Mutational analysis of a minibinder against a Silvanigrellales antitoxin protein

The target was an antitoxin Xre/MbcA/ParS-like toxin-binding domain-containing protein from Silvanigrellales, and the sequence used may represent one domain of it. The binding site was mostly helical, with an adjoining stretch of strand near the N-terminus, and presented both hydrophobic and charged side chains. The binder was a 68-residue miniprotein with three helices and an acidic tail. All structures and outcomes described here were predicted by computation, and none was measured in an assay.

Target sequence: MDGININKKTEVSEEMVLGKAFWKIAHLYGFNREQQAGLLGLPNYRQRLIKLEKEQLIPKDVDKKNRVGLLLGIHKNLRILFPYNREIVYSWMSHPEEVLGGLVPIDFILEDPALSYERLAFVRRRLDYIRCAG

Starting binder sequence: DSDQERRSLVTLAYAAYVNGDDELFELLVRQLEAREAGGEDFAEEIESIRELARRRRGADDAVEEEEQ

Folding the sequences together gives this model.
Amino acid sequence: MDGININKKTEVSEEMVLGKAFWKIAHLYGFNREQQAGLLGLPNYRQRLIKLEKEQLIPKDVDKKNRVGLLLGIHKNLRILFPYNREIVYSWMSHPEEVLGGLVPIDFILEDPALSYERLAFVRRRLDYIRCAG
Amino acid sequence: DSDQERRSLVTLAYAAYVNGDDELFELLVRQLEAREAGGEDFAEEIESIRELARRRRGADDAVEEEEQ
């Protein structure tokens, strides 16, 4: 029994694996189309977003892959911090949070499109610190 | 650089976990463990993935589903 080479398994492209995860997270957290576009760093073109969701993909772009990686990191930290309460995890991005001075994380991230990547990374980093401190 | 490769592998493993793709998840975890043989730089990242795997095997951890 050999471990399958990651290259052989992931010739099912990274975009498919990350795309499926992104769209699942977007559904579980209840992100609307404007929020989905903002998280991916895309303009809110509804037909494009509908097509990406139907295909369970994200664009082949390092920026998009990194954004999804940051979002998955936020989700990972929340699952570790709240292991027995999925309701807290899935609502966290949409509720005022003390770690952001009472700001709503998704609104903070997306307030300025020019800063959305940096703020996504900031929220991920804040949760990393909290997870490691606790 | 090698840190970016490690982060990418961790990200893919967690994506597979979220997708409920247990076969891919276990394969990616083995790849992470193979890379860890070179040192403890991965310890925190790999431990977080192992923690999720342990929780999935617990009765109180469910696979995330689209039709909730």
């Amino acid at each position: 029994m050999d471990g399958i080479n990651i290259n052989k398994k992931t010739e099912v492209s990274e975009e498919m694996v990350l795309g499926k995860a992104f769209w699942k997270i977007a559904h579980l957290y209840g992100f609307n189309r404007e929020q989905q576009a903002g998280l991916l760093g895309l303009p809110n073109y509804r037909q494009r977003l509908i097509k990406l969701e139907k295909e369970q993909l994200i664009p082949k772009d390092v920026d998009k892959k990194n954004r999804v990686g940051l979002l998955l990191g936020i989700h990972k930290n929340l699952r570790i911090l709240f292991p027995y309460n999925r309701e807290i995890v899935y609502s966290w991005m949409s509720h005022p949070e003390e770690v952001l001075g009472g700001l709503v994380p998704i609104d903070f991230i997306l307030e300025d499109p020019a800063l959305s990547y940096e703020r996504l990374a900031f929220v991920r980093r804040r949760l990393d610190y909290i997870r490691c401190a606790g | 650089d090698s840190d970016q490769e490690r982060r990418s592998l961790v990200t893919l493993a967690y994506a597979a976990y979220v997708n409920g793709d247990d076969e891919l998840f276990e394969l990616l975890v083995r790849q992470l463990e193979a890379r860890e043989a070179g040192g403890e730089d991965f310890a925190e990242e790999i431990e977080s993935i192992r923690e999720l795997a342990r929780r999935r095997r617990g009765a109180d951890d469910a696979v995330e589903e689209e039709e909730q």

Each design was made from the best design so far and compared with it. All mutations were in the binder.

Design 1. Ser48, in helix 3, was mutated to Asp. The serine had rested against target Lys76 and formed a hydrogen bond with it. The result was a predicted gain in affinity. Asp48 formed salt bridges with target Lys76 and Arg131 and packed against Lys76 and Ile80, while binder Glu44 gave up its own bridge to Arg131. A short carboxylate probably suited this basic patch better than a neutral hydroxyl did. The mutation was carried forward.

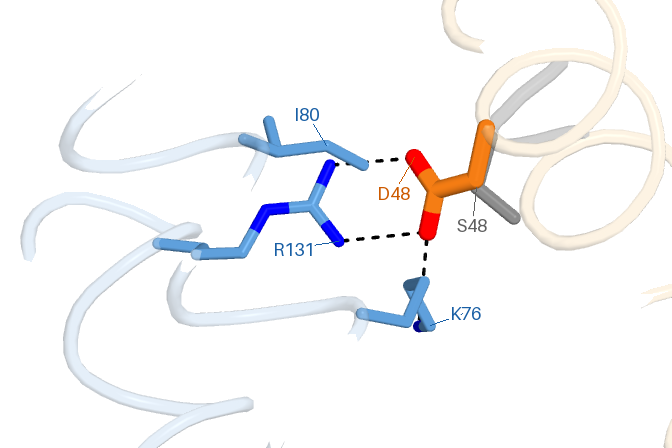
Ser48 to Asp, with the old side chain in gray, the new one in orange, and target Lys76, Ile80 and Arg131 in blue. These views use one predicted model apiece and draw its polar contacts as dashes; some don't hold up in repeat predictions, and the text doesn't count them.

Design 2. Ala16 to Gly and Asn19 to Asp were combined in helix 1. Ala16 had only grazed target Val17, whereas Asn19 had hydrogen-bonded to the backbone of target Val17 and Ala21 and packed against Lys20 and Ala21. A large loss was predicted, and the pair was discarded. No reliable binding pose emerged. Aspartate cannot donate hydrogen bonds as the asparagine amide does, and glycine tends to destabilize helices, so either mutation or both could have been responsible.

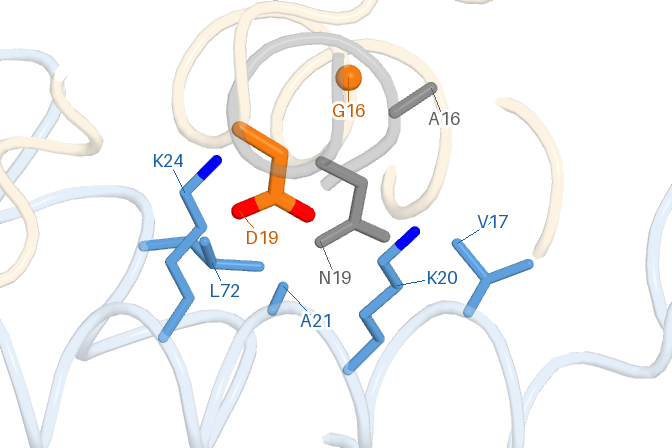
Asn19 to Asp and Ala16 to Gly, laid onto the earlier design's pose, with target Val17, Lys20, Ala21, Lys24 and Leu72.

Design 3. Glu66, a tail residue with no persistent target contact, was changed to Ala. Predicted affinity was essentially unchanged, and the mutation was not kept. The alanine also stayed clear of the target, suggesting that this side chain contributed little.

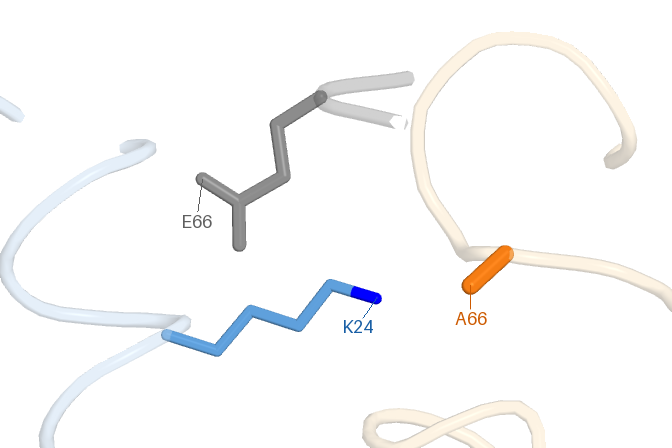
Glu66 to Ala, with the old binder laid onto the new pose and target Lys24 drawn.

Design 4. Thr11 to Ser in helix 1 was paired with Glu51 to Leu in helix 3. Thr11 had lightly touched target Leu18, Gly69 and Leu72, and Glu51 had made no lasting contact. The pair was expected to enhance affinity. Ser11 kept the same light contacts, while Leu51 packed against target Ile80. Elsewhere, binder Ser8 gained a hydrogen bond to target Glu14, binder Ala15 packed against target Leu18, and a close approach of like charges between binder Arg55 and target Arg79 disappeared. Hydrophobic cover for Ile80 was a plausible cause, but neither mutation was tested alone. Both were carried forward.

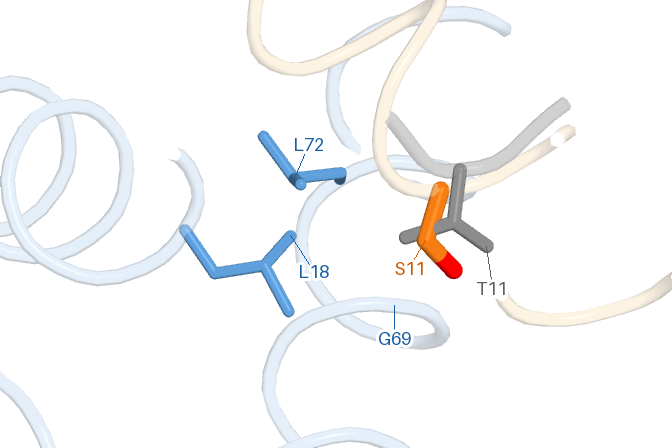
Thr11 to Ser, shown with target Leu18, Gly69 and Leu72.

Design 5. Glu66 to Ala was tested again on the updated binder, where the glutamate still had no stable contact with the target. The predicted effect was again neutral. Ala66 formed no lasting interaction either, and Glu66 was retained.

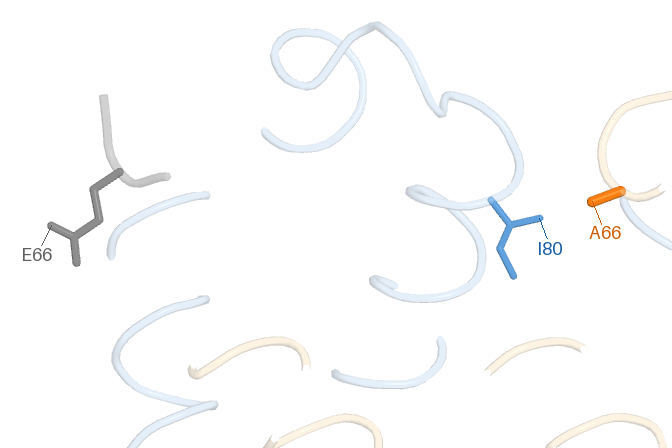
Glu66 to Ala, with the old binder laid onto the new pose and target Ile80 drawn.

Design 6. Ser8 in helix 1, which had hydrogen-bonded to target Glu14, was mutated to Ile. No appreciable change in affinity was predicted. Ile8 packed against target Glu14 and Lys65, while binder Gln31 lost contact with target Ile6 and binder Asp61 lost its salt bridge to target Arg79. The added packing may have offset the missing polar interactions. The mutation was not adopted.

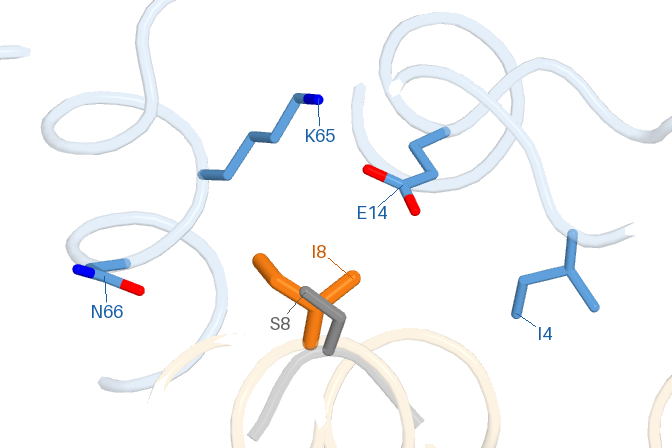
Ser8 to Ile, shown with target Ile4, Glu14, Lys65 and Asn66.

Design 7. Ala16, in marginal contact with target Val17, was changed to Tyr. Affinity was expected to stay about the same, so the alanine remained. Tyr16 packed against target Val17, but binder Leu24 no longer did. Binder Tyr14 gained packing on target Leu72 and Gly73, and binder Arg56 came close to the like-charged target Arg79. The larger ring appeared to redistribute contacts without net benefit.

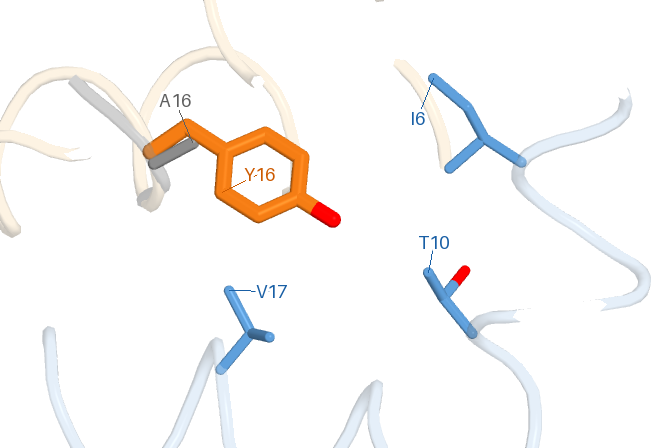
Ala16 to Tyr, shown with target Ile6, Thr10 and Val17.

Design 8. Phe42 to Leu, in the loop before helix 3, was combined with Val63 to Pro in the tail. Phe42 had no consistent target contact, and Val63 had only brushed target Arg86. The predicted effect was negligible. Leu42 stayed away from the target, Pro63 brushed the same arginine, and binder Arg56 again approached target Arg79. Both positions were probably too peripheral to matter much, and neither mutation was kept.

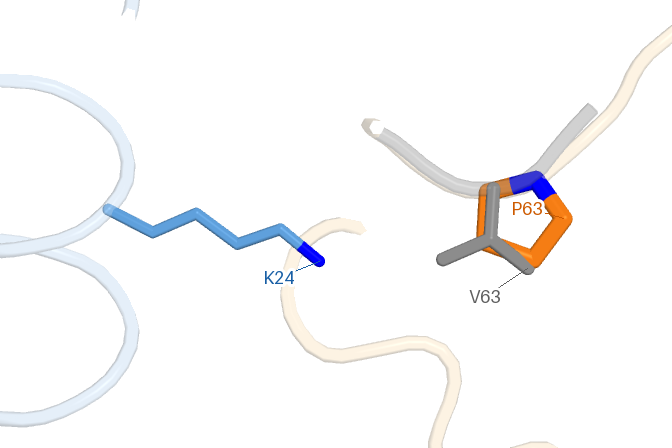
Val63 to Pro, shown with target Lys24.

Design 9. Asp48 was mutated to Met. The aspartate had formed salt bridges with target Lys76 and Arg131 and packed against Lys76 and Ile80. This mutation was expected to reduce affinity and was rejected. Met48 packed against target Lys76, Ile80 and Arg131 but could not pair with their charges where present. Binder Glu44 regained its bridge to Arg131, while the contacts of binder Gln31 with target Ile6 and binder Asp61 with target Arg79 were lost. Nonpolar packing seemed a poor substitute for a carboxylate here.

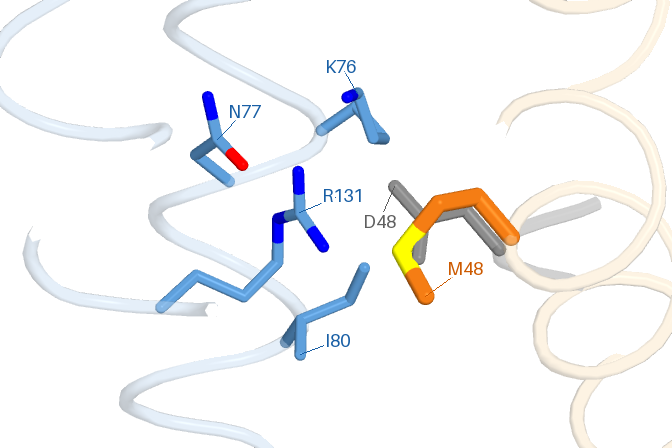
Asp48 to Met, shown with target Lys76, Asn77, Ile80 and Arg131.

Design 10. Asp48 to Glu was paired with Glu66 to Ile. Asp48 had bridged target Lys76 and Arg131 and lain against Ile80, while Glu66 had no regular partner. The predicted effect was negative, and the pair was dropped. Glu48 preserved the salt bridges, and Ile66 made no lasting contact. In helix 1, however, binder Ser8, Ala15 and Val18 lost contacts with target Glu14, Leu18 and Lys24, respectively. New packing of binder Tyr14 on target Leu72 and His75, and a restored bridge from binder Glu44 to target Arg131, did not compensate. The longer acid may have altered how the binder sat, although a contribution from Ile66 could not be excluded.

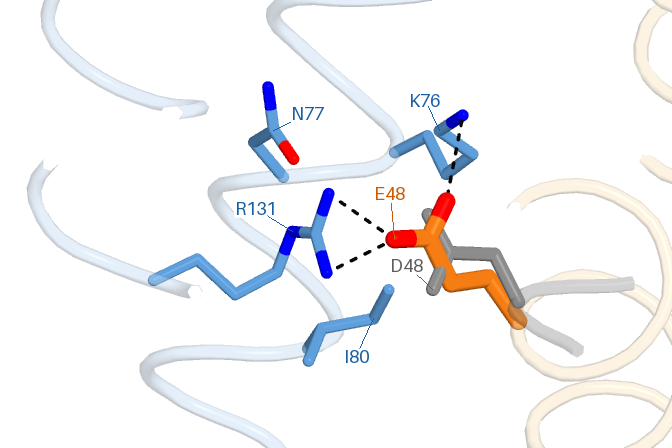
Asp48 to Glu, shown with target Lys76, Asn77, Ile80 and Arg131.

Design 11. Glu64, in the tail, was shortened to Asp. It had packed against target Lys24 and Leu28, hydrogen-bonded to His75 and formed salt bridges with Arg79 and Arg86. Predicted affinity held roughly level, and Glu64 was retained. Asp64 nevertheless had no persistent target contact, and binder Asp61 lost its bridge to target Arg79. The contacts did not explain this outcome; a mobile tail may have contributed less than its modelled interactions implied.

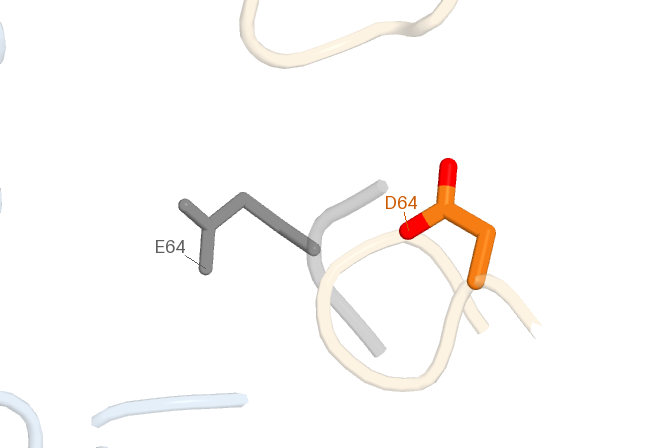
Glu64 to Asp, with the old binder laid onto the new pose and no target residue close enough to be drawn.

Design 12. Ser8 to Ile was combined with Leu32 to Ala in helix 2. Ser8 had hydrogen-bonded to target Glu14, and Leu32 had lain outside the interface. Neither a gain nor a loss was predicted. The binder shifted on the target, with Ile8 against target Lys65 and Ala32 still out of contact. Binder Tyr14 gained packing on target Leu72 and His75, and binder Glu45 bridged to target Lys76, while the Gln31 and Asp61 contacts lost in design 6 were lost again. These changes may have cancelled out, and the pair was not kept.

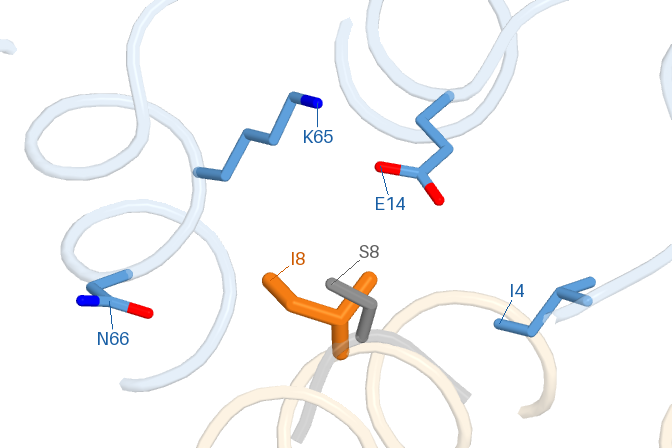
Ser8 to Ile, shown with target Ile4, Glu14, Lys65 and Asn66.

Design 13. Leu12 to Ile in helix 1 was paired with Glu65 to Gly in the tail. Leu12 had packed against target Ile4, Glu14, Val17 and Leu18, and Glu65 had skimmed target Lys24, Arg86 and Tyr90. The pair left predicted affinity much as it was and was not adopted. Ile12 packed only against target Glu14 and Val17, and Gly65 remained peripheral. Binder Glu64 gained packing on target His75 and Tyr90. Some loss of packing at position 12 appeared tolerable.

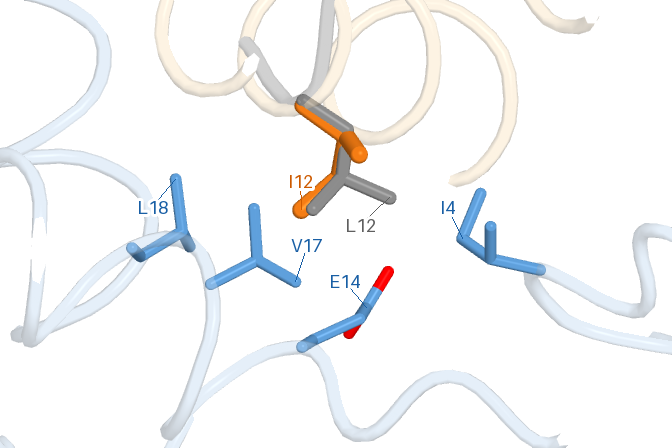
Leu12 to Ile, shown with target Ile4, Glu14, Val17 and Leu18.

Design 14. Leu12, seated against target Ile4, Glu14, Val17 and Leu18, was mutated to Arg. The predicted effect was neutral, so the leucine stayed. Arg12 packed only against target Glu14, and binder Leu27, Leu28 and Gln31 all lost contact with target Ile6. The contacts did not account for this tolerance.

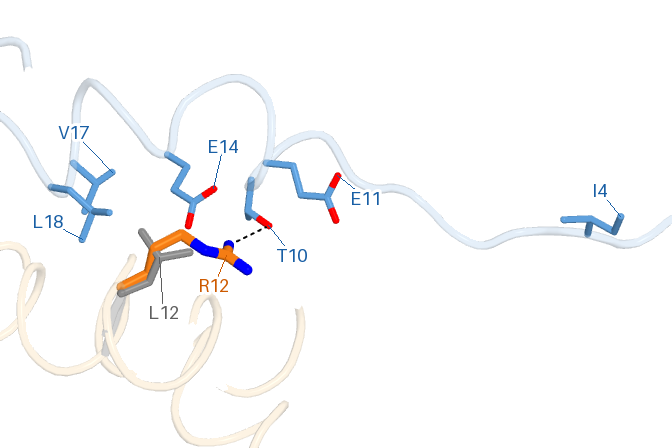
Leu12 to Arg, shown with target Ile4, Thr10, Glu11, Glu14, Val17 and Leu18.

Design 15. Glu44 in helix 3, by then only grazing target Cys132, was changed to Gln. Little change in affinity was expected, and the mutation was set aside. Gln44 lightly touched target Arg131, binder Glu45 bridged to target Lys76, and binder Arg56 neared target Arg79. With Asp48 already paired to Arg131, the charge at position 44 was probably dispensable.

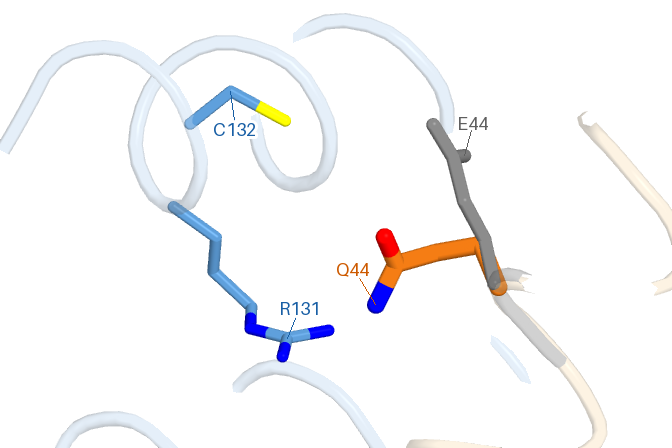
Glu44 to Gln, shown with target Arg131 and Cys132.

Design 16. Leu51, which had packed against target Ile80, was mutated to Ile. Predicted affinity remained comparable, and Leu51 was retained. Ile51 made only glancing contact with target Ile80 and Arg131, and binder Leu28 and Gln31 lost contact with target Ile6. Close packing on Ile80 therefore seemed inessential, at least while position 51 stayed hydrophobic.

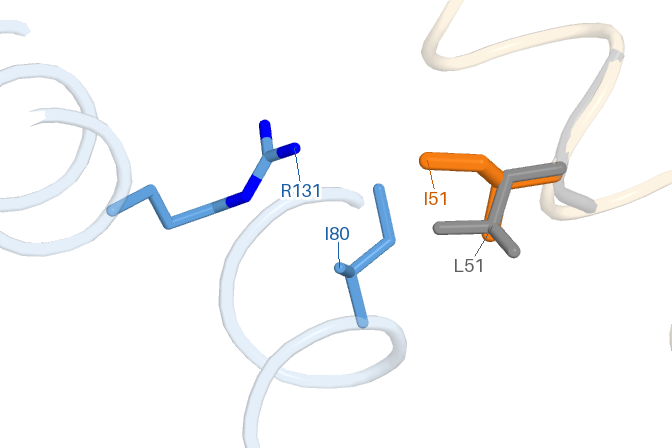
Leu51 to Ile, shown with target Ile80 and Arg131.

The best design overall was design 4, which carried Thr11 to Ser, Ser48 to Asp and Glu51 to Leu. Its interface was modelled with confidence, and it represented a predicted gain in affinity over the starting binder.

Final binder sequence: DSDQERRSLVSLAYAAYVNGDDELFELLVRQLEAREAGGEDFAEEIEDIRLLARRRRGADDAVEEEEQ

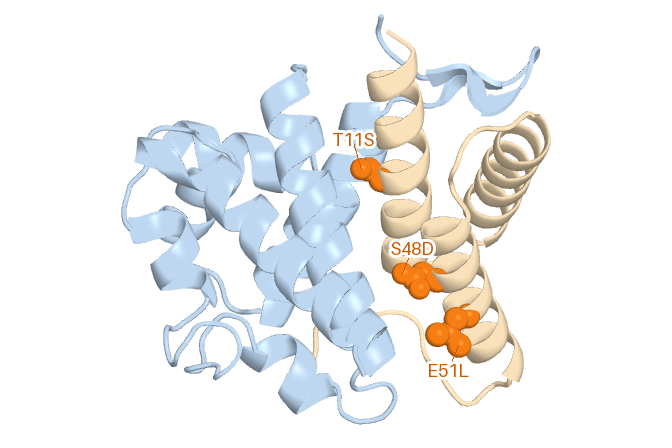
The final complex, with the target in pale blue, the binder in pale orange, and side chains that differ from the start as orange spheres.

The predictions favored a binder that engaged the target's basic patch with helix 3 and its hydrophobic helical face with helix 1. The clearest preference was for aspartate at binder position 48, between target Lys76 and Arg131. Serine and methionine were less favorable, as was glutamate in the one combination tested. Nearby, binder Leu51 and Leu52 covered target Ile80, and binder Arg55 hydrogen-bonded to the backbone of target Arg79 and Ile80. The favored design combined a hydrophobic residue at position 51, where Leu and Ile were comparable, with serine at position 11, although their separate contributions remained unknown.

In helix 1, binder Ala15 and Val18 supplied nonpolar packing on the face formed by target Val17, Leu18, Ala21 and Ile25, and binder Asn19 hydrogen-bonded to its backbone. The predictions favored keeping that amide and, above all, avoiding the combination of Asp19 with Gly16. Binder positions 8, 12 and 44, the helix 2 contacts with target Ile6 and the acidic tail all tolerated change, and none of the mutations tried in those regions brought a predicted gain.